# Designing an antibody against a Corynebacterium hesseae AbiEi family antitoxin

The target is a type IV toxin-antitoxin system AbiEi family antitoxin domain-containing protein from Corynebacterium hesseae.

Target sequence: MKAWTTAELREMGLSKEAIRRKLRAGKLFRVHRGIYSDEWSPLAVARALAHGLSRIHFTGKTAREIHLGRKLTFPLEAEGPRTLKGKNFEVTHSRLSATTKVNDLPVVQVLWAARRLAGLESLVLRPS

Starting antibody Fv, numbered sequentially along each chain: VH: QVQLQESGPGLVAPSQSLSITCTVSGFSLTDYDVNWVRQPPGKGLEWLGMILLDGDAYYNSALKSRLSISKDNSKSQVFLKMNSLHTDDTARYYCARDESEGMDYWGQGTTLTVSS VL: DIVLTQSPASLSASVGETVTITCRASGNIKKKLAWYQQKQGKSPQLLVYYASKLADGVPSRFSGSGSGTQYSLKINSLQPEDFGSYYCQHLDSDLGTFGGGTKLEIK

Predicted structure:
């Protein structure tokens, strides 16, 4: 499961036409403008978004799935420097969030008190 | 061979709506994204938004409530609509092809004047 | 939002001089920055993409550099056709911000 920006693919020697041929052949997937993955799954898309978009981190149900070690599901929920809606993901604007990494994914921190109290049923996640 | 051409109303009264059409040739709208950019007289460039090859549109946050971008792939046309015009919306409006790293082909632009 | 601060706002120079125009981003833009030239009365033209790569047909006297938050466009040995306005742009899927522009005039 690998992700690239357009510039990274071009640096590897792929022409713009070669990139378009791979997309048509289903050998490369465009996750978003300038962001590509060799695989199409919620996890592959999450990794590609984190690789290609500036300063995003996962939140909401996606953060719950990440922290609980569950399978990710579309649509992905994230926070970032401005609001962005795609077909398979939604980024909300956030100025203040404490973040961490879990499974190499940037994600909001779980409040320690909520984790202790909610450990049997759910996590309480930091609001945006 | 790659060409973009904007077509719009030229003169519009305040509070009315703008509709500009970008007609493209030499490439397919299913393969490229298209941006809209404007330039007020004597001023710099302002990004308005873009429409992706799959039809999703994104907008400048300051203008988002007034903008709509759509396209018709079969007619090779991209559409910009802007509501509630102000005199400050007087500008030259461009469409440009997006190669994910920059806008490599631009139209000539079309001038919109918002005046009573 | 990412804000691009371009400097200087205007610049006078003679043919044959070397000039440098700068573009500072309010956050790390990971080299996702382009430079455009706009001659009076014409549409902008792409000069540089991904901070340092020349677009097709652009003379080698143009060069771009930078990373993180600091970027520059250098024009060696200015020619008469180089006078005009220059814009940096950060274009991401969620943002298409332009710098304020630099007007390059003949001294």
């Amino acid at each position: 499961m690998k992700a690239w920006t357009t510039a990274e693919l071009r640096e590897m020697g792929l022409s713009k036409e070669a990139i378009r041929r791979k997309l048509r052949a289903g050998k490369l997937f465009r996750v978003h403008r300038g962001i590509y993955s060799d695989e199409w799954s919620p996890l592959a898309v999450a990794r590609a978004l984190a690789h290609g978009l500036s300063r995003i981190h996962f939140t909401g149900k996606t953060a719950r799935e990440i922290h609980l070690g569950r399978k990710l599901t579309f649509p992905l929920e994230a926070e970032g420097p401005r609001t962005l809606k795609g077909k398979n993901f939604e980024v909300t604007h956030s100025r203040l969030s404490a973040t961490t990494k879990v499974n190499d994914l940037p994600v909001v921190q779980v409040l320690w008190a909520a984790r202790r109290l909610a450990g049997l049923e759910s996590l309480v996640l930091r609001p945006s | 061979q790659v060409q973009l051409q904007e077509s719009g109303p030229g003169l519009v009264a305040p509070s009315q709506s703008l509709s500009i059409t970008c007609t493209v040739s030499g490439f397919s709208l299913t393969d490229y994204d298209v941006n809209w950019v404007r330039q007020p007289p004597g001023k710099g460039l302002e990004w308005l938004g873009m429409i992706l090859l799959d039809g999703d549109a994104y907008y400048n946050s300051a203008l988002k409530s007034r903008l709509s971008i759509s396209k018709d792939n079969s007619k090779s046309q991209v559409f910009l609509k802007m509501n509630s015009l102000h005199t400050d919306d007087t500008a030259r409006y461009y469409c440009a092809r997006d190669e994910s790293e920059g806008m490599d082909y631009w139209g000539q632009g079309t001038t919109l004047t918002v005046s009573s | 939002d990412i804000v691009l601060t371009q400097s200087p706002a205007s610049l006078s120079a003679s043919v044959g001089e070397t000039v440098t125009i700068t573009c500072r981003a309010s956050g790390n833009i990971k080299k996702k920055l382009a430079w455009y030239q706009q001659k009076q009365g014409k549409s902008p033209q792409l000069l540089v993409y991904y901070a340092s790569k020349l677009a097709d047909g652009v003379p080698s006297r143009f060069s771009g550099s930078g990373s993180g938050t600091q970027y520059s466009l250098k024009i060696n040995s200015l020619q008469p056709e180089d006078f005009g306005s220059y814009y940096c742009q950060h274009l991401d899927s969620d943002l298409g911000t332009f710098g304020g522009g630099t007007k390059l005039e003949i001294k």

Every structure and outcome here is a computed prediction, untested by experiment.

## Round 1: heavy-chain D56N

What is the expected effect of heavy-chain D56N? It is expected to enhance binding. The starting antibody cannot be placed reliably on the target, whereas the variant settles with N56, in CDR-H2, hydrogen bonded to the backbone of target K85. An amide can donate a hydrogen bond where a carboxylate cannot, which may help. The variant becomes the running best.

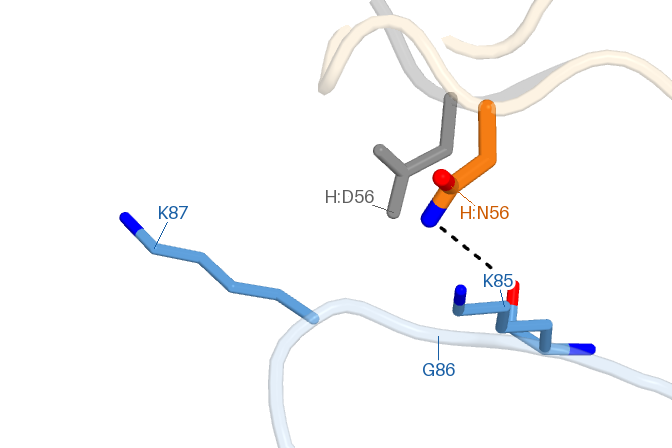
Heavy-chain D56N near target K85, G86 and K87, with the old side chain gray, the new one orange and target residues blue. Throughout, dashed lines are the polar contacts of just the one model drawn; a bond that most other predictions lack is treated as absent in the text.

## Round 2: heavy-chain E99D

If we swap in heavy-chain E99D, does the antibody hold on any differently? Yes, it is predicted to hold on better. In CDR-H3, E99 forms a salt bridge with target R20, while the shorter D99 rests against target K16 and pairs with that instead. Light-chain D92 and S93 also gain hydrogen bonds to target H32 and R33, so the benefit may be spread across the interface. E99D joins D56N in the running best.

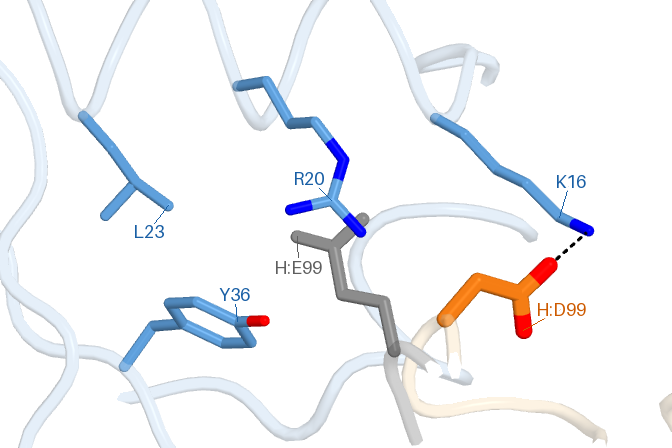
Heavy-chain E99D with target K16, R20, L23 and Y36.

## Round 3: light-chain L91Y

Does light-chain L91Y raise binding? It doesn't; it lowers predicted binding. L91, in CDR-L3, lies against target R33 and hydrogen bonds to it through its backbone, but tyrosine only grazes that arginine. Heavy-chain S100 loses its bond to R33 too, and the salt bridge to target R82 passes from light-chain D1 to D92. The ring probably fits poorly here, and leucine stays.

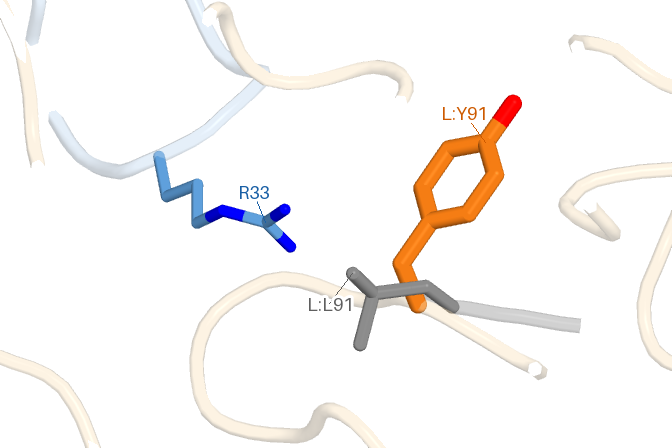
Light-chain L91Y beside target R33.

## Round 4: heavy-chain D98Y

Does heavy-chain D98Y improve recognition of the target? No, predicted recognition worsens sharply. D98, in CDR-H3, forms a salt bridge with target R33, and with tyrosine there the complex has no reliable arrangement. Lost charge, added bulk or both could be responsible. D98 is kept.

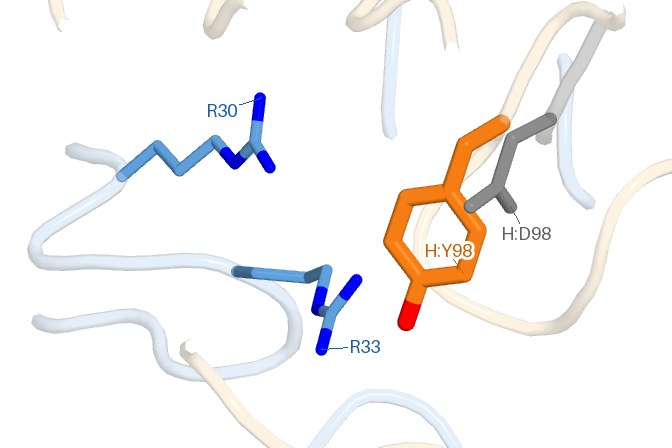
Heavy-chain D98Y with target R30 and R33.

## Round 5: heavy-chain D33N

What should we expect from heavy-chain D33N? It is expected to diminish binding greatly. D33, in CDR-H1, pairs with R30 on a target strand, and the asparagine variant fails to dock convincingly. Asparagine is nearly the same size as aspartate, which points to the missing charge. The substitution is dropped.

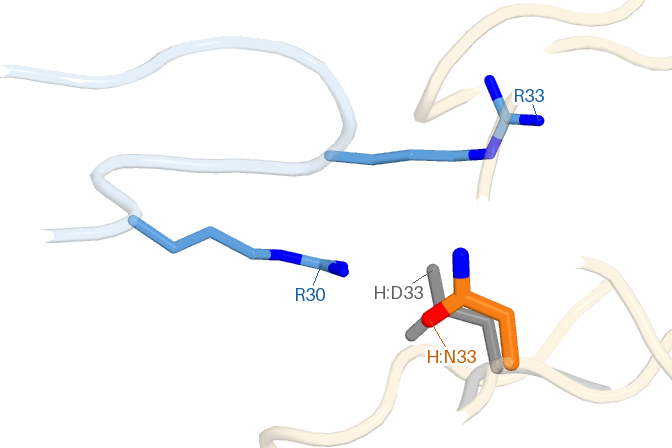
Heavy-chain D33N laid onto the earlier design's pose, with target R30 and R33.

## Round 6: heavy-chain D33S

With heavy-chain D33S, does the antibody's grip change? Yes, it is predicted to lose hold badly. Serine also gives up the salt bridge with target R30, and again no dependable pose emerges. Two neutral polar replacements fare alike, suggesting that this position needs its negative charge. D33 remains.

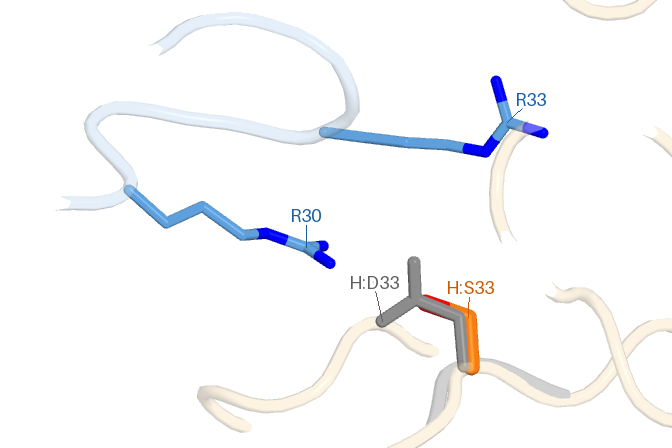
Heavy-chain D33S laid onto the earlier design's pose, with target R30 and R33.

## Round 7: light-chain L95I

Does light-chain L95I strengthen binding? It doesn't; predicted binding is about flat. L95, in CDR-L3, leans on target R82, which isoleucine hardly reaches. Light-chain D92 and S93 lose hydrogen bonds to target R33, while light-chain K30 gains one to target S54. These shifts may roughly cancel, and the running best stands.

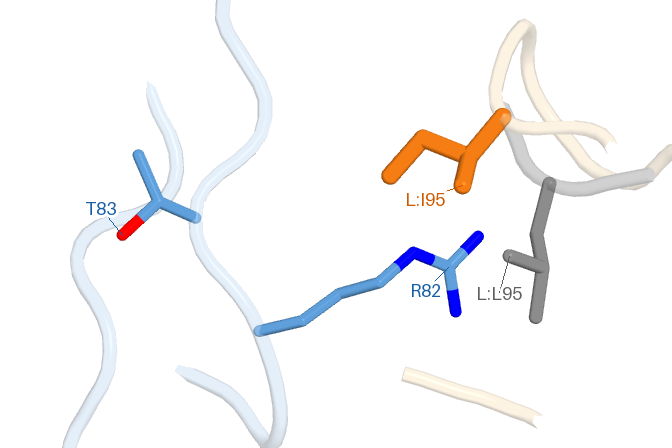
Light-chain L95I near target R82 and T83.

## Round 8: heavy-chain Y32F

Is the target recognized better with heavy-chain Y32F? No, modelled recognition is essentially unaffected. Either ring at this CDR-H1 position sits against target R20, so the hydroxyl appears dispensable. Neighboring heavy-chain D31 loses a backbone hydrogen bond to R20 at little apparent cost. Tyrosine is retained.

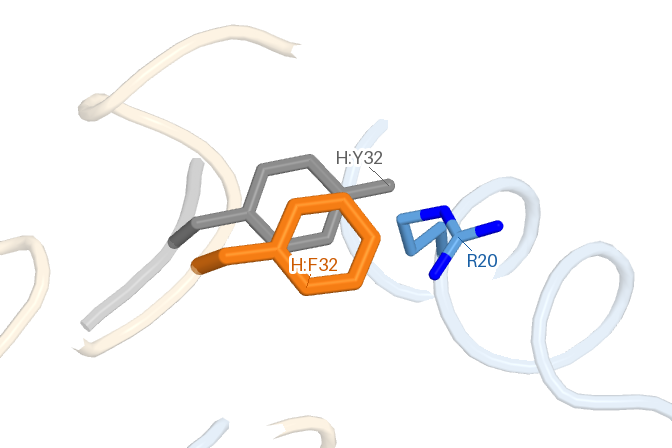
Heavy-chain Y32F beside target R20.

## Round 9: light-chain D94G

How is light-chain D94G expected to affect binding? It should have little effect. D94, in CDR-L3, forms a salt bridge with target R82 and touches target L84, whereas glycine merely brushes target H32. Heavy-chain D31 also loses its bond to target R20, and heavy-chain L52 and S100 lose contacts with target R33. The contacts don't explain why these losses are tolerated. D94 stays.

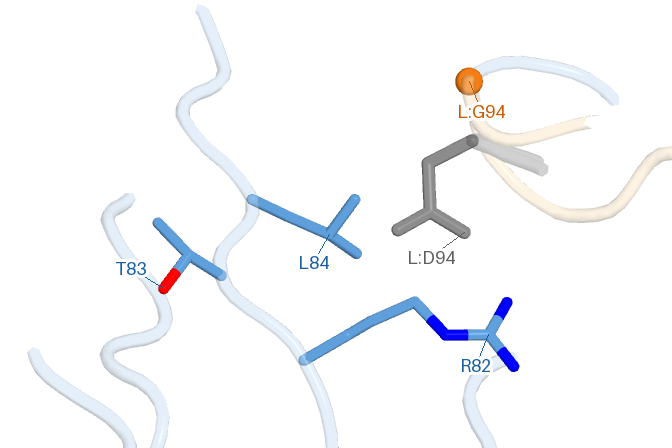
Light-chain D94G with target R82, T83 and L84.

## Round 10: heavy-chain L53V

Does the antibody hold on differently with heavy-chain L53V? Not really; the prediction is much as before. Leucine at this CDR-H2 position presses against target R30, and the shorter valine makes only glancing contact. Light-chain S93 also loses its backbone bond to target H32. Close packing here seems less important than the charge pairing with R30. The running best is unchanged.

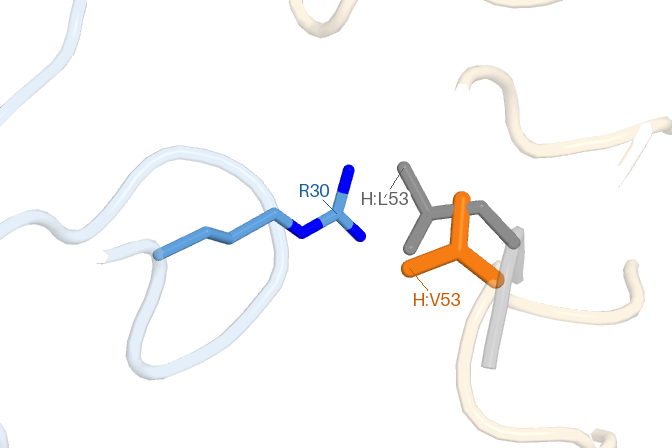
Heavy-chain L53V beside target R30.

## Round 11: light-chain L95G

Does light-chain L95G raise binding? It doesn't; computed binding stays roughly level. Glycine gives up most of leucine's contact with target R82, but light-chain D94 now lies against that arginine. Heavy-chain N56 trades contact with target G86 for a hydrogen bond to the target's K85 backbone. With isoleucine and glycine both tolerated, this side chain probably contributes little. L95 is left in place.

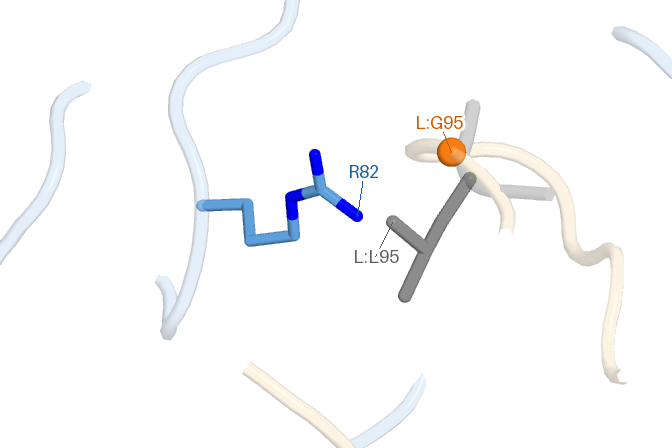
Light-chain L95G near target R82.

## Round 12: heavy-chain D99Q

Does heavy-chain D99Q bring better recognition? No, recognition is predicted to be far worse. D99 nestles against target K16 and forms a salt bridge with it, while the glutamine variant finds no convincing pose. Both acids tried here pair with a basic target residue, so charge likely matters. D99 is kept.

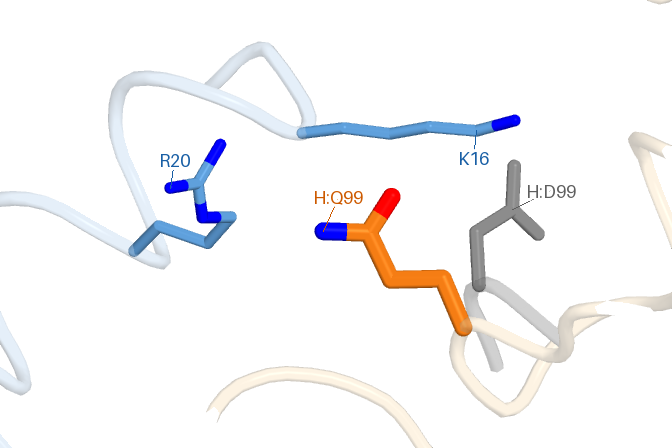
Heavy-chain D99Q with target K16 and R20.

## Round 13: light-chain S93Q

What is the expected effect of light-chain S93Q? Next to no change in binding is expected. S93, in CDR-L3, hydrogen bonds with target H32 and R33. The longer glutamine instead lies against target H32 and L53 and bonds to the backbone of target G52. Heavy-chain S100 and light-chain D92 lose bonds to R33, and heavy-chain N56 leaves target G86. It looks like an even trade, and serine stays.

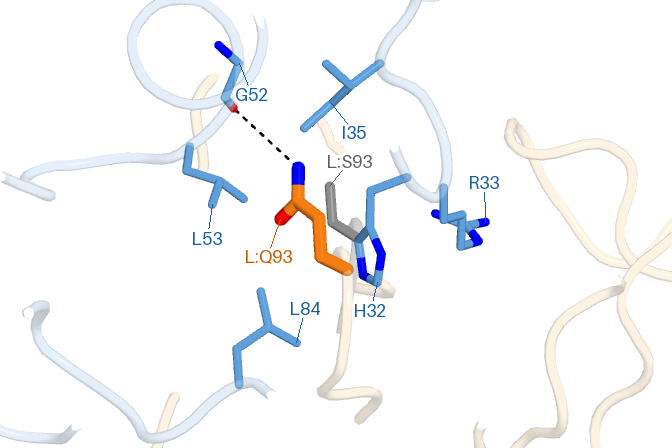
Light-chain S93Q among target H32, R33, I35, G52, L53 and L84.

## Round 14: light-chain L91K

If we swap in light-chain L91K, does the hold change? Yes, the predicted hold is much weaker. Leucine's packing and backbone bond with target R33 give way to a complex that cannot be modelled reliably. A positive charge beside that arginine plausibly repels it. The substitution is set aside.

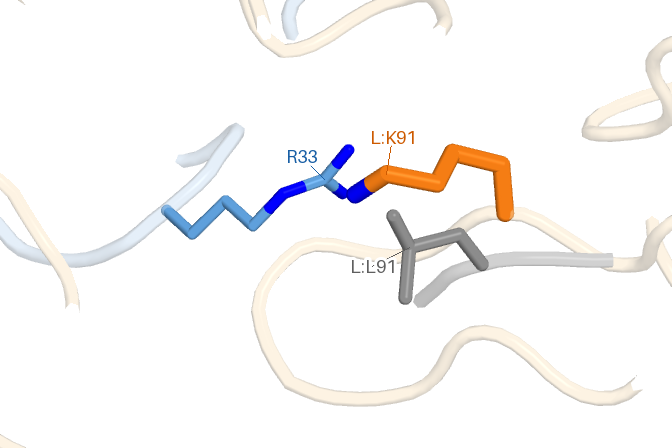
Light-chain L91K laid onto the earlier design's pose, with target R33.

## Round 15: light-chain L91R

Does light-chain L91R increase binding? It doesn't; it lowers predicted binding steeply. Like lysine, arginine in place of the leucine against target R33 leaves no trustworthy pose. Neutral tyrosine also hurts, though less, so shape probably matters here, with positive charge an added penalty. L91 remains.

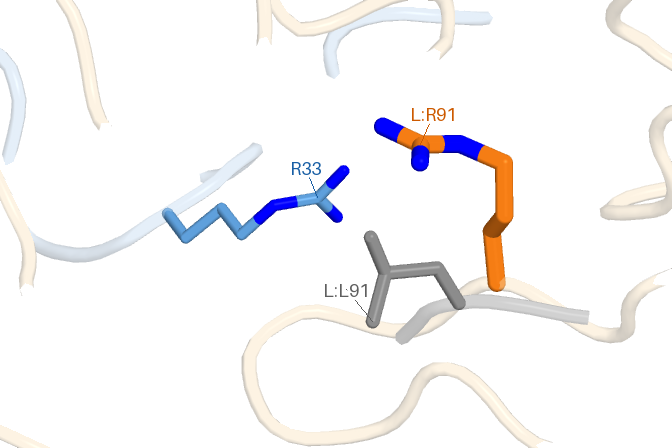
Light-chain L91R laid onto the earlier design's pose, with target R33.

## Round 16: heavy-chain S100D

Does heavy-chain S100D improve recognition? Yes, predicted recognition improves greatly. S100, in CDR-H3, offers only a backbone hydrogen bond to target R33. Aspartate keeps it, adds salt bridges with target R20 and R30, hydrogen bonds to target T6 and Y36, and fits against T6. One short acid thus links helix, strand and loop, which likely explains the gain.

Heavy-chain D31 also gains packing on target R20 and a salt bridge with target R24. The costs appear smaller: heavy-chain R97 comes near the like-charged target K16, and heavy-chain M50, heavy-chain N56 and light-chain D1 lose contacts with target R33, G86 and R82, respectively. S100D enters the running best.

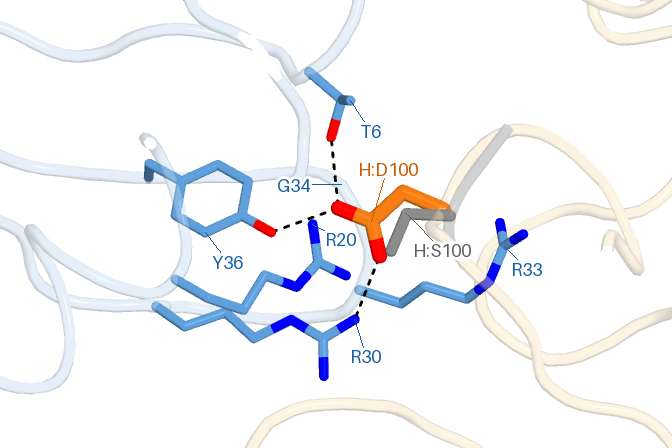
Heavy-chain S100D among target T6, R20, R30, R33, G34 and Y36.

## Round 17: heavy-chain D99Q

With D100 now next door, what is heavy-chain D99Q expected to do? It is expected to diminish binding greatly. This time a pose survives, with glutamine still against target K16, but the salt bridge is gone. New packing of heavy-chain M50 on target R33 and light-chain Y49 on target R10 does not compensate, again suggesting that charge counts here. D99 stays.

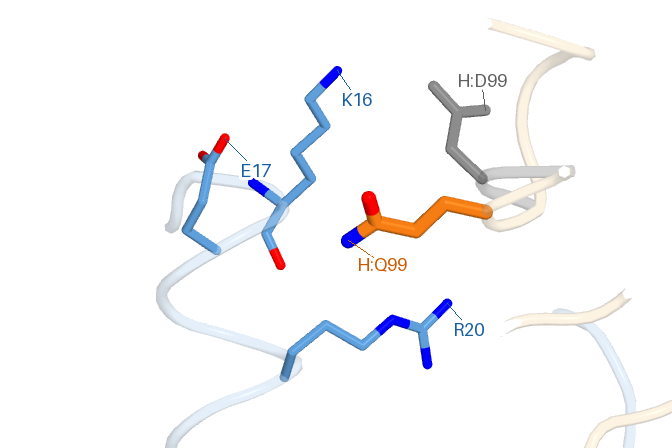
Heavy-chain D99Q with target K16, E17 and R20.

## What this target wants

The best design overall comes from round 16 and carries heavy-chain D56N, E99D and S100D. It has a confidently modelled interface and is predicted to bind far better than the start.

Final sequence: VH: QVQLQESGPGLVAPSQSLSITCTVSGFSLTDYDVNWVRQPPGKGLEWLGMILLDGNAYYNSALKSRLSISKDNSKSQVFLKMNSLHTDDTARYYCARDDDEGMDYWGQGTTLTVSS VL: DIVLTQSPASLSASVGETVTITCRASGNIKKKLAWYQQKQGKSPQLLVYYASKLADGVPSRFSGSGSGTQYSLKINSLQPEDFGSYYCQHLDSDLGTFGGGTKLEIK

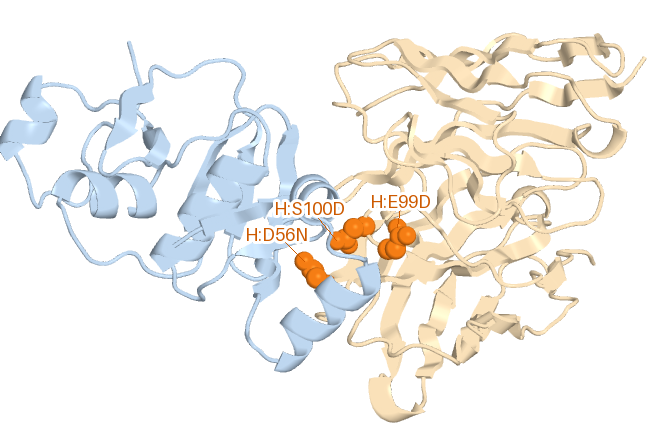
The final complex, with the target pale blue, the antibody pale orange and side chains that differ from the start as orange spheres.

The predictions favor short acidic side chains facing the target's arginines and lysines. Heavy-chain D33 pairs with target R30, D98 with R33, D99 with K16, and D100 with both R20 and R30. Around this core, heavy-chain D31, E101 and D104 form salt bridges with target R24, R10 and K16, though these positions are not varied.

Acid is not favored everywhere. Heavy-chain 56 does better as asparagine, even though its early contacts do not persist in the final model, and light-chain 91 does best as leucine against target R33. Heavy-chain 32 and 53 accept conservative changes, and light-chain 93 to 95 tolerate the substitutions tried, with no clear gain.

The predictions argue against neutral replacements at heavy-chain 33, 98 or 99, and against tyrosine or, especially, a positive charge at light-chain 91.